# Mutating a minibinder against a DjlA N-terminal domain protein

A helical surface that mixes nonpolar side chains with charged and polar ones poses a problem: a binder has to cover the greasy parts without burying polar groups that have no partner. The target here, a co-chaperone DjlA N-terminal domain-containing protein from unclassified Bacteroidota, presented such a surface. All structures and binding outcomes below were computed, not measured.

Target sequence: MSSPMSRSVAGYHMLMILSAVDGRFNGKEDKIIRQFMEENLGQLPDLESEMDIISAMKSEDYALHFNTAMNDFYMDSTLDQRNHFLDMATRLVAADKQISKRENLFLNELYNAWEYEREI

Starting minibinder, 66 residues: SDEELLEAFVAAVRDGDREALERIIEEVKKDEDAASRFYYNIAEMLEEGKINNPRLARKGLFQLFQ

This is the structural model for those sequences.
Amino acid sequence: MSSPMSRSVAGYHMLMILSAVDGRFNGKEDKIIRQFMEENLGQLPDLESEMDIISAMKSEDYALHFNTAMNDFYMDSTLDQRNHFLDMATRLVAADKQISKRENLFLNELYNAWEYEREI
Amino acid sequence: SDEELLEAFVAAVRDGDREALERIIEEVKKDEDAASRFYYNIAEMLEEGKINNPRLARKGLFQLFQ
Repeated sequence: MSSPMSRSVAGYHMLMILSAVDGRFNGKEDKIIRQFMEENLGQLPDLESEMDIISAMKSEDYALHFNTAMNDFYMDSTLDQRNHFLDMATRLVAADKQISKRENLFLNELYNAWEYEREI
Repeated sequence: SDEELLEAFVAAVRDGDREALERIIEEVKKDEDAASRFYYNIAEMLEEGKINNPRLARKGLFQLFQ
């Protein structure tokens, strides 16, 4: 079974992976993630089930899952929704003013996959 | 001169001046603490809608920690 994730689930997974790679879940990151869920679902999903999925995932699998989620998000979103998500994800990475190169690498992949148009 | 660098960054992305943008990025990267403050400030401005060419701004921003 290979059903794609909805925009909301894919977005939540990407934000959770970004939080997990710095080894800490903090209150600023929690607020940003909850804001995303409120804006994109109108209702909060079962966040504990989705968090359990990410928590059980090996860190070496984060990159593959992140790529799956970013593609699923793209297929279920508008340009405005993607631009807003990039800004929220960037804010998440910047939240404690200690920028992780690993988190920034994930953001750069989003930018290249979503915002980067054909380079001529 | 954090403020001056931020103003120069905003002007460079507004004008599409990729060479100025690259020079600013290379200067900011020399000091990780300055780079982190710069990243935070640009991320805030992007979310607040204060950057008129946000696509180019994001491209420049993500180069800070490559």

The binder met the target through its third and fourth helices. On helix 3, S36, Y39, Y40 and A43 covered a patch around target T90, A94, K97 and I99, while E47 paired with target R91. On helix 4, R55, R58 and K59 lay around target Y111 and E115, and F62 and F65 reached target N104. Each new design was made from the current lead, the best design up to that point, and compared with it.

## Design 1: E47F

Owing to E47F, the complex was predicted to strengthen. On helix 3, the glutamate had formed a salt bridge with target R91. Phenylalanine lay against that arginine and also reached target H84, D87 and M88, while binder E44 took over the salt bridge. The binder thus seems to have covered more surface without giving up a charge pair. This design became the current lead.

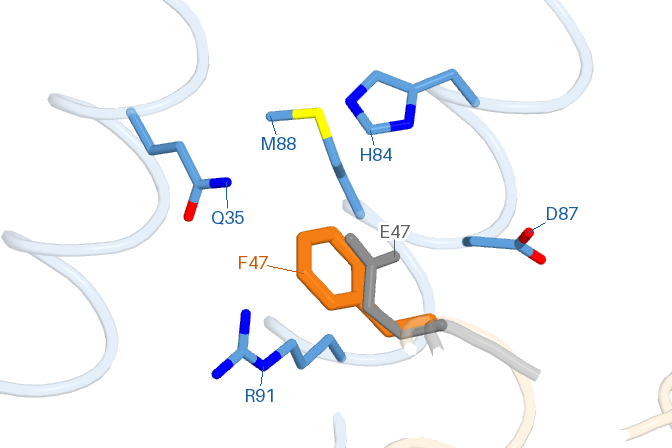
E47F is shown with the old side chain in gray, the new one in orange, and target Q35, H84, D87, M88 and R91 in blue. Here and below, any dashes link polar atoms that lie close in one sampled model; the text goes by what most predictions agree on, which may be fewer bonds.

## Design 2: F62Y

Think of F62Y as a predicted downgrade to binding. On helix 4, F62 had rested against target N104 and N108, its backbone hydrogen-bonded to N104. Tyrosine instead met target Y111 and Y116 and hydrogen-bonded to N112, and binder F65 lost its own backbone bond to target N104. In this background, the added hydroxyl may have drawn the ring toward another partner and loosened the helix end. The lead was unchanged.

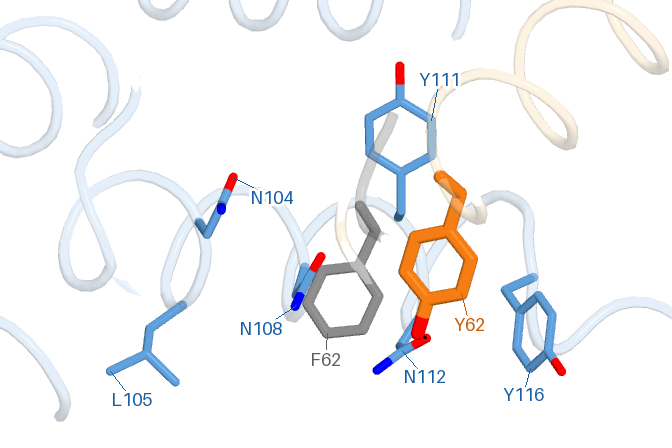
F62Y is shown with target N104, N108, Y111, N112 and Y116.

## Design 3: Y39H + R58T + F62Y

In simulations of the complex, the Y39H + R58T + F62Y variant was predicted to bind less favorably than the current lead. The binder shifted, and H39 touched target Q98 and I99, leaving the T90, V93 and A94 surface that tyrosine had covered. T58 hydrogen-bonded to target N104 and N108 but lacked arginine's salt bridges to target D87 and E115. Y62 lay by target K101 and N104. Losing the charge pairs plausibly hurt, although no mutation was isolated, and none was kept.

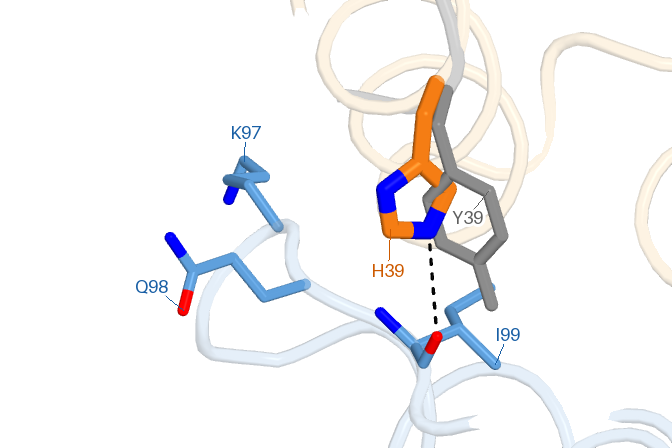
Y39H is shown with target K97, Q98 and I99, the old binder overlaid on the new pose.

## Design 4: Y39W + A43Q + R58L

With Y39W + A43Q + R58L, the modeled complex weakened greatly. The binder could not be placed reliably, so only the old contacts offered clues. Y39 and A43 had both touched target T90, where larger side chains might crowd each other, and leucine could not reproduce the salt bridges of binder R58. The design was dropped.

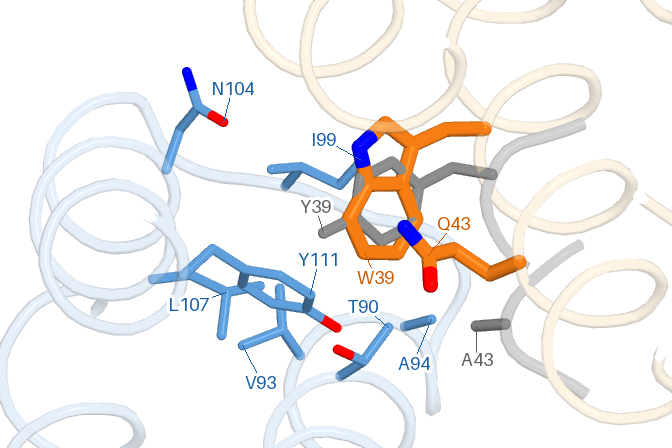
Y39W and A43Q are shown with target T90, V93, A94, I99 and N104.

## Design 5: S36F + F47T + K59A

S36F + F47T + K59A amounted to a large predicted downgrade, with no dependable binding geometry. Binder S36 had hydrogen-bonded to the backbone of target K97, which a phenylalanine side chain cannot do. Threonine offered much less surface than F47 to the patch around target M88, while binder K59 had made no lasting contact. The cost could not be divided among the mutations, and the lead stood.

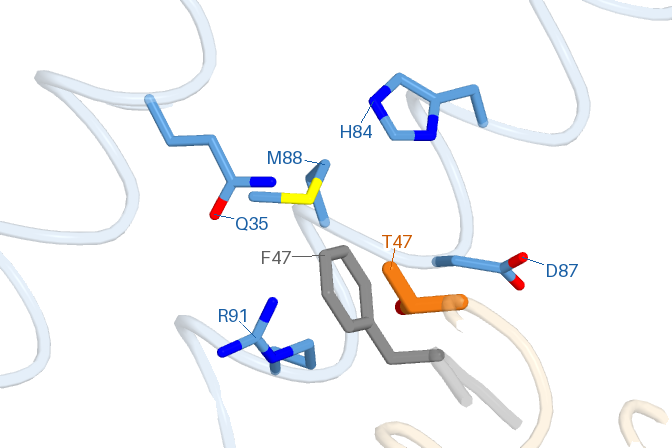
F47T is shown with target Q35, H84, D87, M88 and R91.

## Design 6: L46N + K59R + F65L

In simulations, the L46N + K59R + F65L variant was predicted to bind far less favorably than the current lead, and its position was uncertain. Binder L46 had only grazed target D87 and T90, and K59 had no regular partner, but F65 had covered target I99 and N104. Losing that ring may have mattered, as may placing asparagine, a poor helix former, in helix 3. None of these mutations went forward.

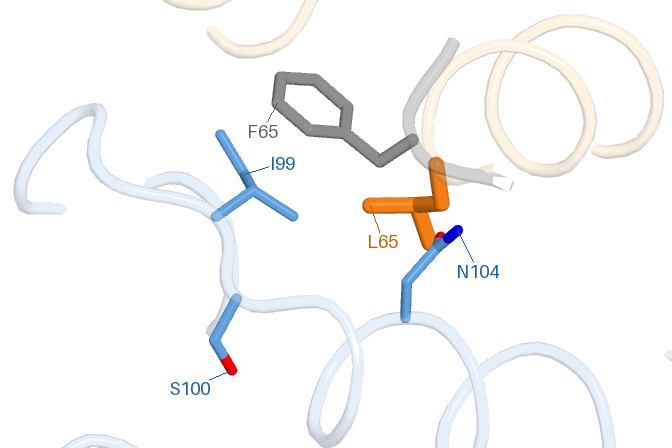
F65L is shown with target I99, S100 and N104, the variant overlaid on the earlier design's pose.

## Design 7: Y39I

Owing to Y39I, the predicted complex strengthened greatly. Tyrosine had spanned target T90, V93, A94 and I99, whereas isoleucine touched only A94, so the local contacts did not explain the gain. The binder shifted, bringing its R18 and L21 against target I120 and losing the salt bridge between its E44 and target R91. The smaller side chain may have allowed a better overall seating. The current lead now carried Y39I + E47F.

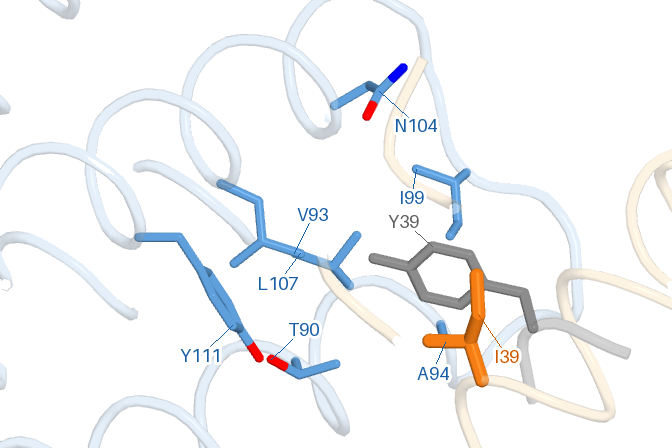
Y39I is shown with target T90, V93, A94, I99 and N104.

## Design 8: R58I

Think of R58I as a major downgrade to computed binding. From helix 4, arginine had formed a salt bridge with target D87, hydrogen-bonded to Y116 and touched N83. With isoleucine, the binder adopted a different arrangement, placing this residue by target N104, L107, N108 and Y111. The long, positive side chain probably helped fix the binder's orientation, consistent with the poorer designs containing T58 or L58. R58 was retained.

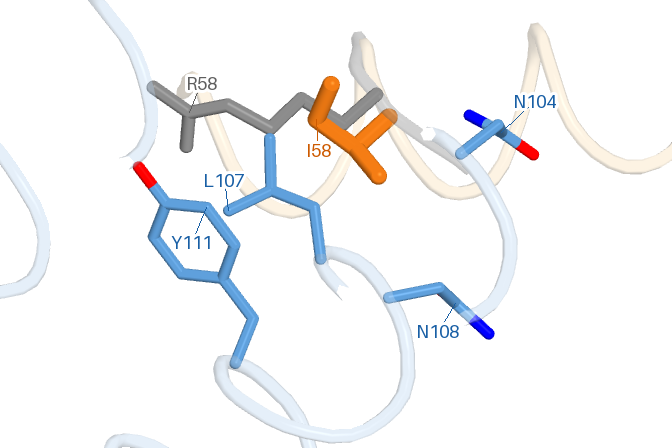
R58I is shown with target N104, L107, N108 and Y111, the old binder overlaid on the new pose.

## Design 9: F47E

In simulations, the F47E variant was computed to bind about as favorably as the current lead. The restored glutamate now reached target H84, D87, M88 and R91, most of what the ring had covered, and formed a salt bridge with R91. Phenylalanine's earlier advantage therefore appeared to depend on context, fading once glutamate could cover a similar patch. The lead kept F47.

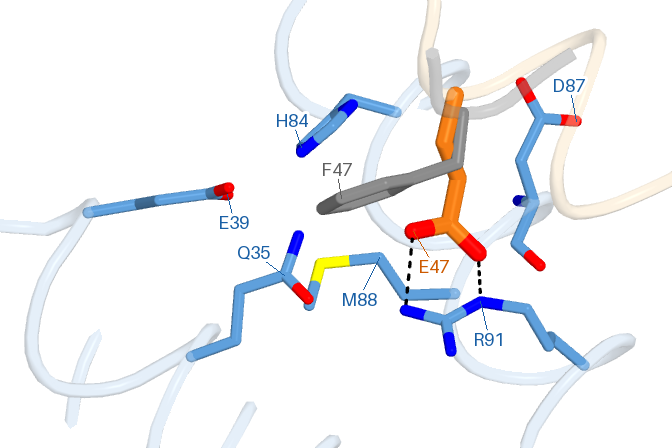
F47E is shown with target Q35, H84, D87, M88 and R91.

## Design 10: L46I

Owing to L46I, the modeled complex weakened. Both side chains touched target D87 from helix 3, so the direct contacts gave no explanation. Elsewhere, binder R55 lost a salt bridge to target E117. Isoleucine branches closer to the backbone than leucine and might have nudged the helix, but that remains a guess. L46 stayed.

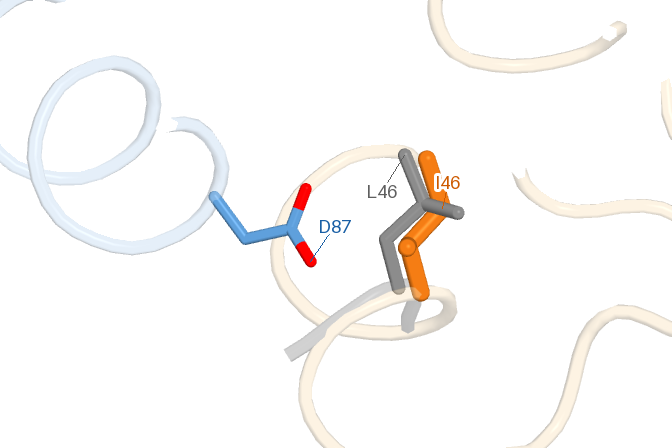
L46I is shown with target D87.

## Design 11: A43Y

A43Y was a severe downgrade to predicted binding, and no trustworthy arrangement emerged. Alanine had tucked against target T90 and R91, in the middle of the contact face of helix 3. There was probably no room for an aromatic ring where the helices approached so closely. The lead kept A43.

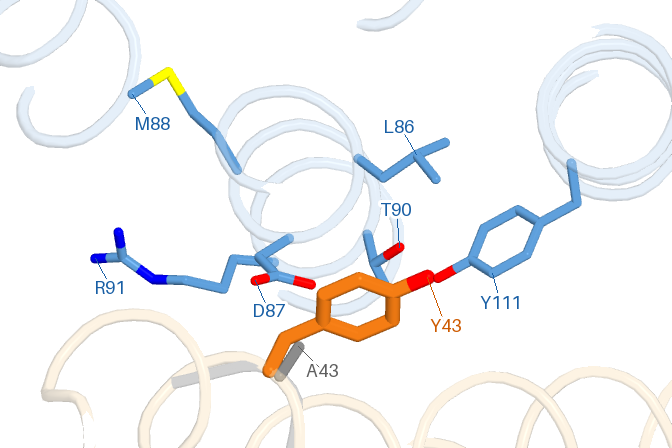
A43Y is shown with target L86, D87, T90 and R91, the variant overlaid on the earlier design's pose.

## Design 12: S36T + L56F + F62A

In simulations, the S36T + L56F + F62A variant was predicted to bind about as well as the current lead. T36 touched target A94 and K97 in place of serine's hydrogen bond, and F56 found no consistent partner. F62 had spread from target N108 to R118, whereas alanine reached only target Y111. Binder F65, however, gained a backbone hydrogen bond to target N104 and contact with N108. Gains may have offset losses, or the ring's broad contact may have contributed little in this seating. The mutations were not adopted.

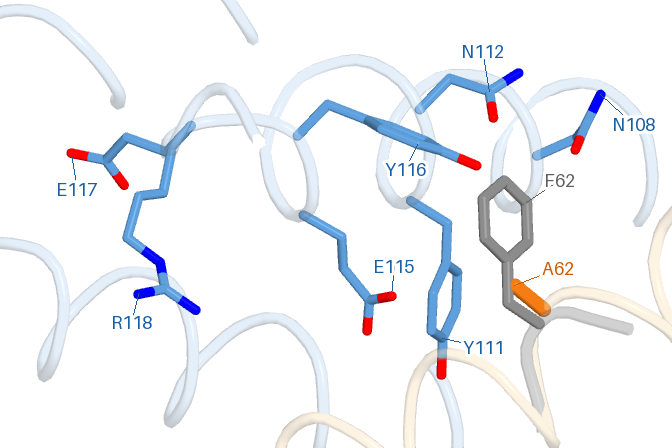
F62A is shown with target N108, Y111, N112, Y116, E117 and R118.

## Design 13: F62K

With F62K, the complex was predicted to weaken. Lysine touched target Y111, hydrogen-bonded to N112 and formed a salt bridge with E115. Meanwhile, binder K59 and Q63 lost hydrogen bonds to the target backbone at E119 and R118. Because alanine had been tolerated alongside other mutations, the cost may have come from stripping water from a charge or disturbing its neighbors, more than from losing the ring. The lead was unchanged.

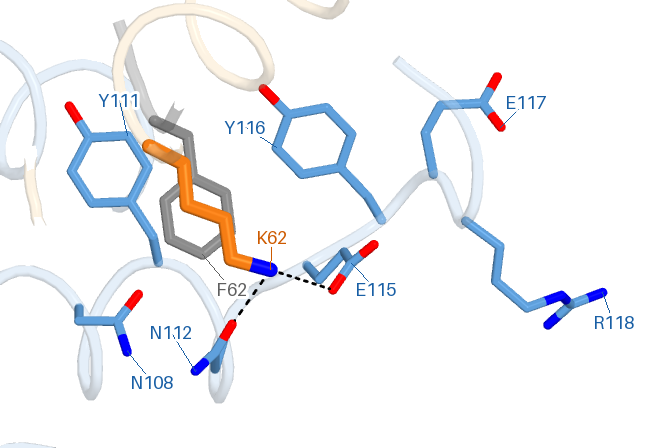
F62K is shown with target Y111, N112, E115, Y116 and R118.

## Design 14: F38L + I39Y + F62Y

Think of F38L + I39Y + F62Y as a predicted upgrade to binding. The binder shifted, losing the contacts of its R18 and L21 with target I120 and restoring the salt bridge from its E44 to target R91. Y39 covered target T90, A94 and I99 and hydrogen-bonded to N104. Y62 settled among target L86, T90, L107, N108 and Y111, with a hydrogen bond to T90 and a backbone bond to N104. This design became the current lead.

Neither F38 nor L38 made sustained contact with the target. Yet with Y39 restored, this sequence differed from the less favorable design 2 only by F38L. That comparison suggests an indirect effect, perhaps a change in the binder's internal packing that let both tyrosines fit.

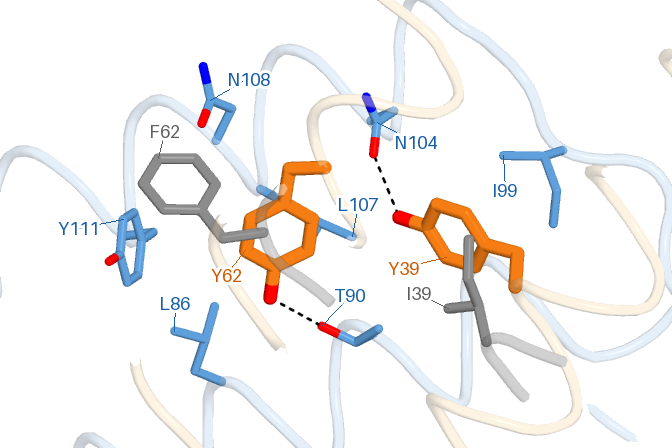
F62Y and I39Y are shown with target L86, T90, I99, N104, L107, N108 and Y111.

## Design 15: Y39E

In simulations, the Y39E variant was predicted to bind far less favorably than the current lead and could not be positioned with confidence. Tyrosine had covered the largely nonpolar patch of target T90, A94 and I99 while bonding to N104. Glutamate probably brought an unpaired charge to a surface that had accepted both tyrosine and isoleucine. Y39 was retained.

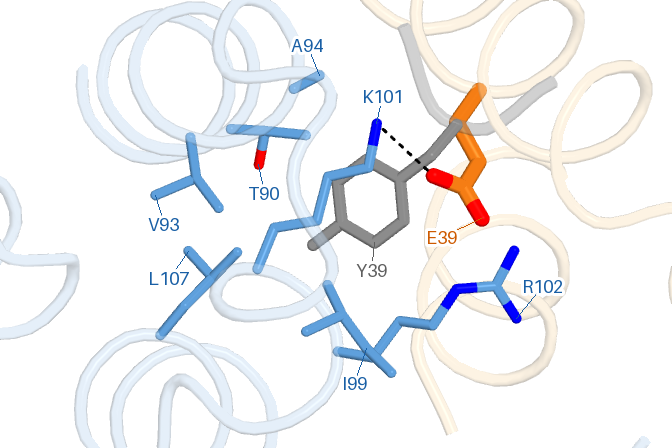
Y39E is shown with target T90, V93, A94, I99 and L107.

## Design 16: A43V + L46I + F65S

Owing to A43V + L46I + F65S, the computed complex weakened sharply, leaving its geometry unresolved. Valine may have crowded target T90, and serine lacked the ring that had covered target I99, K101 and N104. L46I had already been unfavorable alone in an earlier lead. Their shares could not be separated, and the design was set aside.

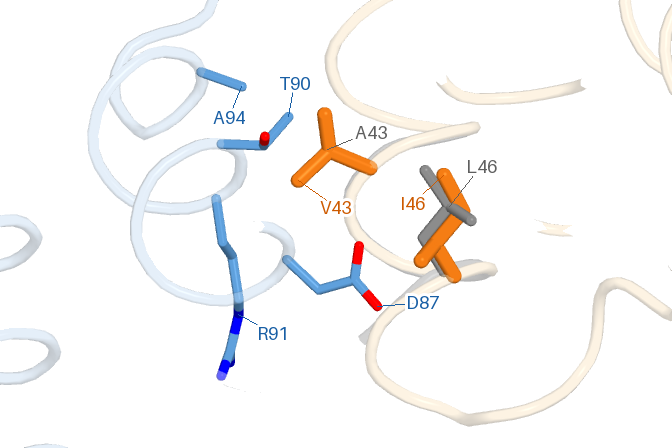
A43V and L46I are shown with target D87, T90, R91 and A94, the variant overlaid on the earlier design's pose.

## The final design: F38L + E47F + F62Y

Design 14 was the best overall. It was predicted to bind far better than the starting minibinder, and its interface was modeled with confidence.

Final sequence: SDEELLEAFVAAVRDGDREALERIIEEVKKDEDAASRLYYNIAEMLFEGKINNPRLARKGLYQLFQ

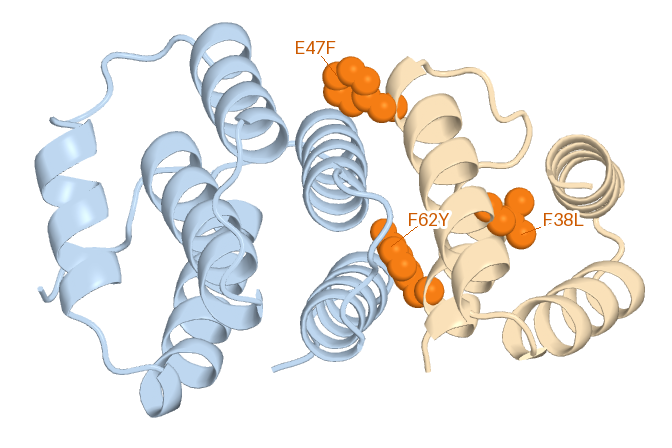
The whole final complex is shown with the target in pale blue, the binder in pale orange, and the side chains that differ from the start as orange spheres.

## What this target wants from a binder

On binder helix 3, the predictions favored an uncharged, largely hydrophobic residue at position 39 near target A94, either tyrosine or isoleucine depending on the rest of the sequence. They favored a small alanine at 43 against target T90, and leucine over isoleucine at 46. Phenylalanine at 47 suited target H84, M88 and R91, with binder E44 supplying the charge pair, although glutamate at 47 did as well in one background.

On helix 4, the predictions favored arginine at 58 opposite target D87. Phenylalanine at 65, near target I99 and N104, also looked worth keeping, though it was only replaced alongside other mutations. Tyrosine at 62 was favored together with leucine at 38, a reminder that a residue outside the interface can influence one within it.

The predictions argued against extra bulk at binder position 43, a negative charge at 39, lysine at 62 and loss of the arginine at 58. They also favored retesting a mutation after its surroundings changed, since the same side chain could meet a different part of the target.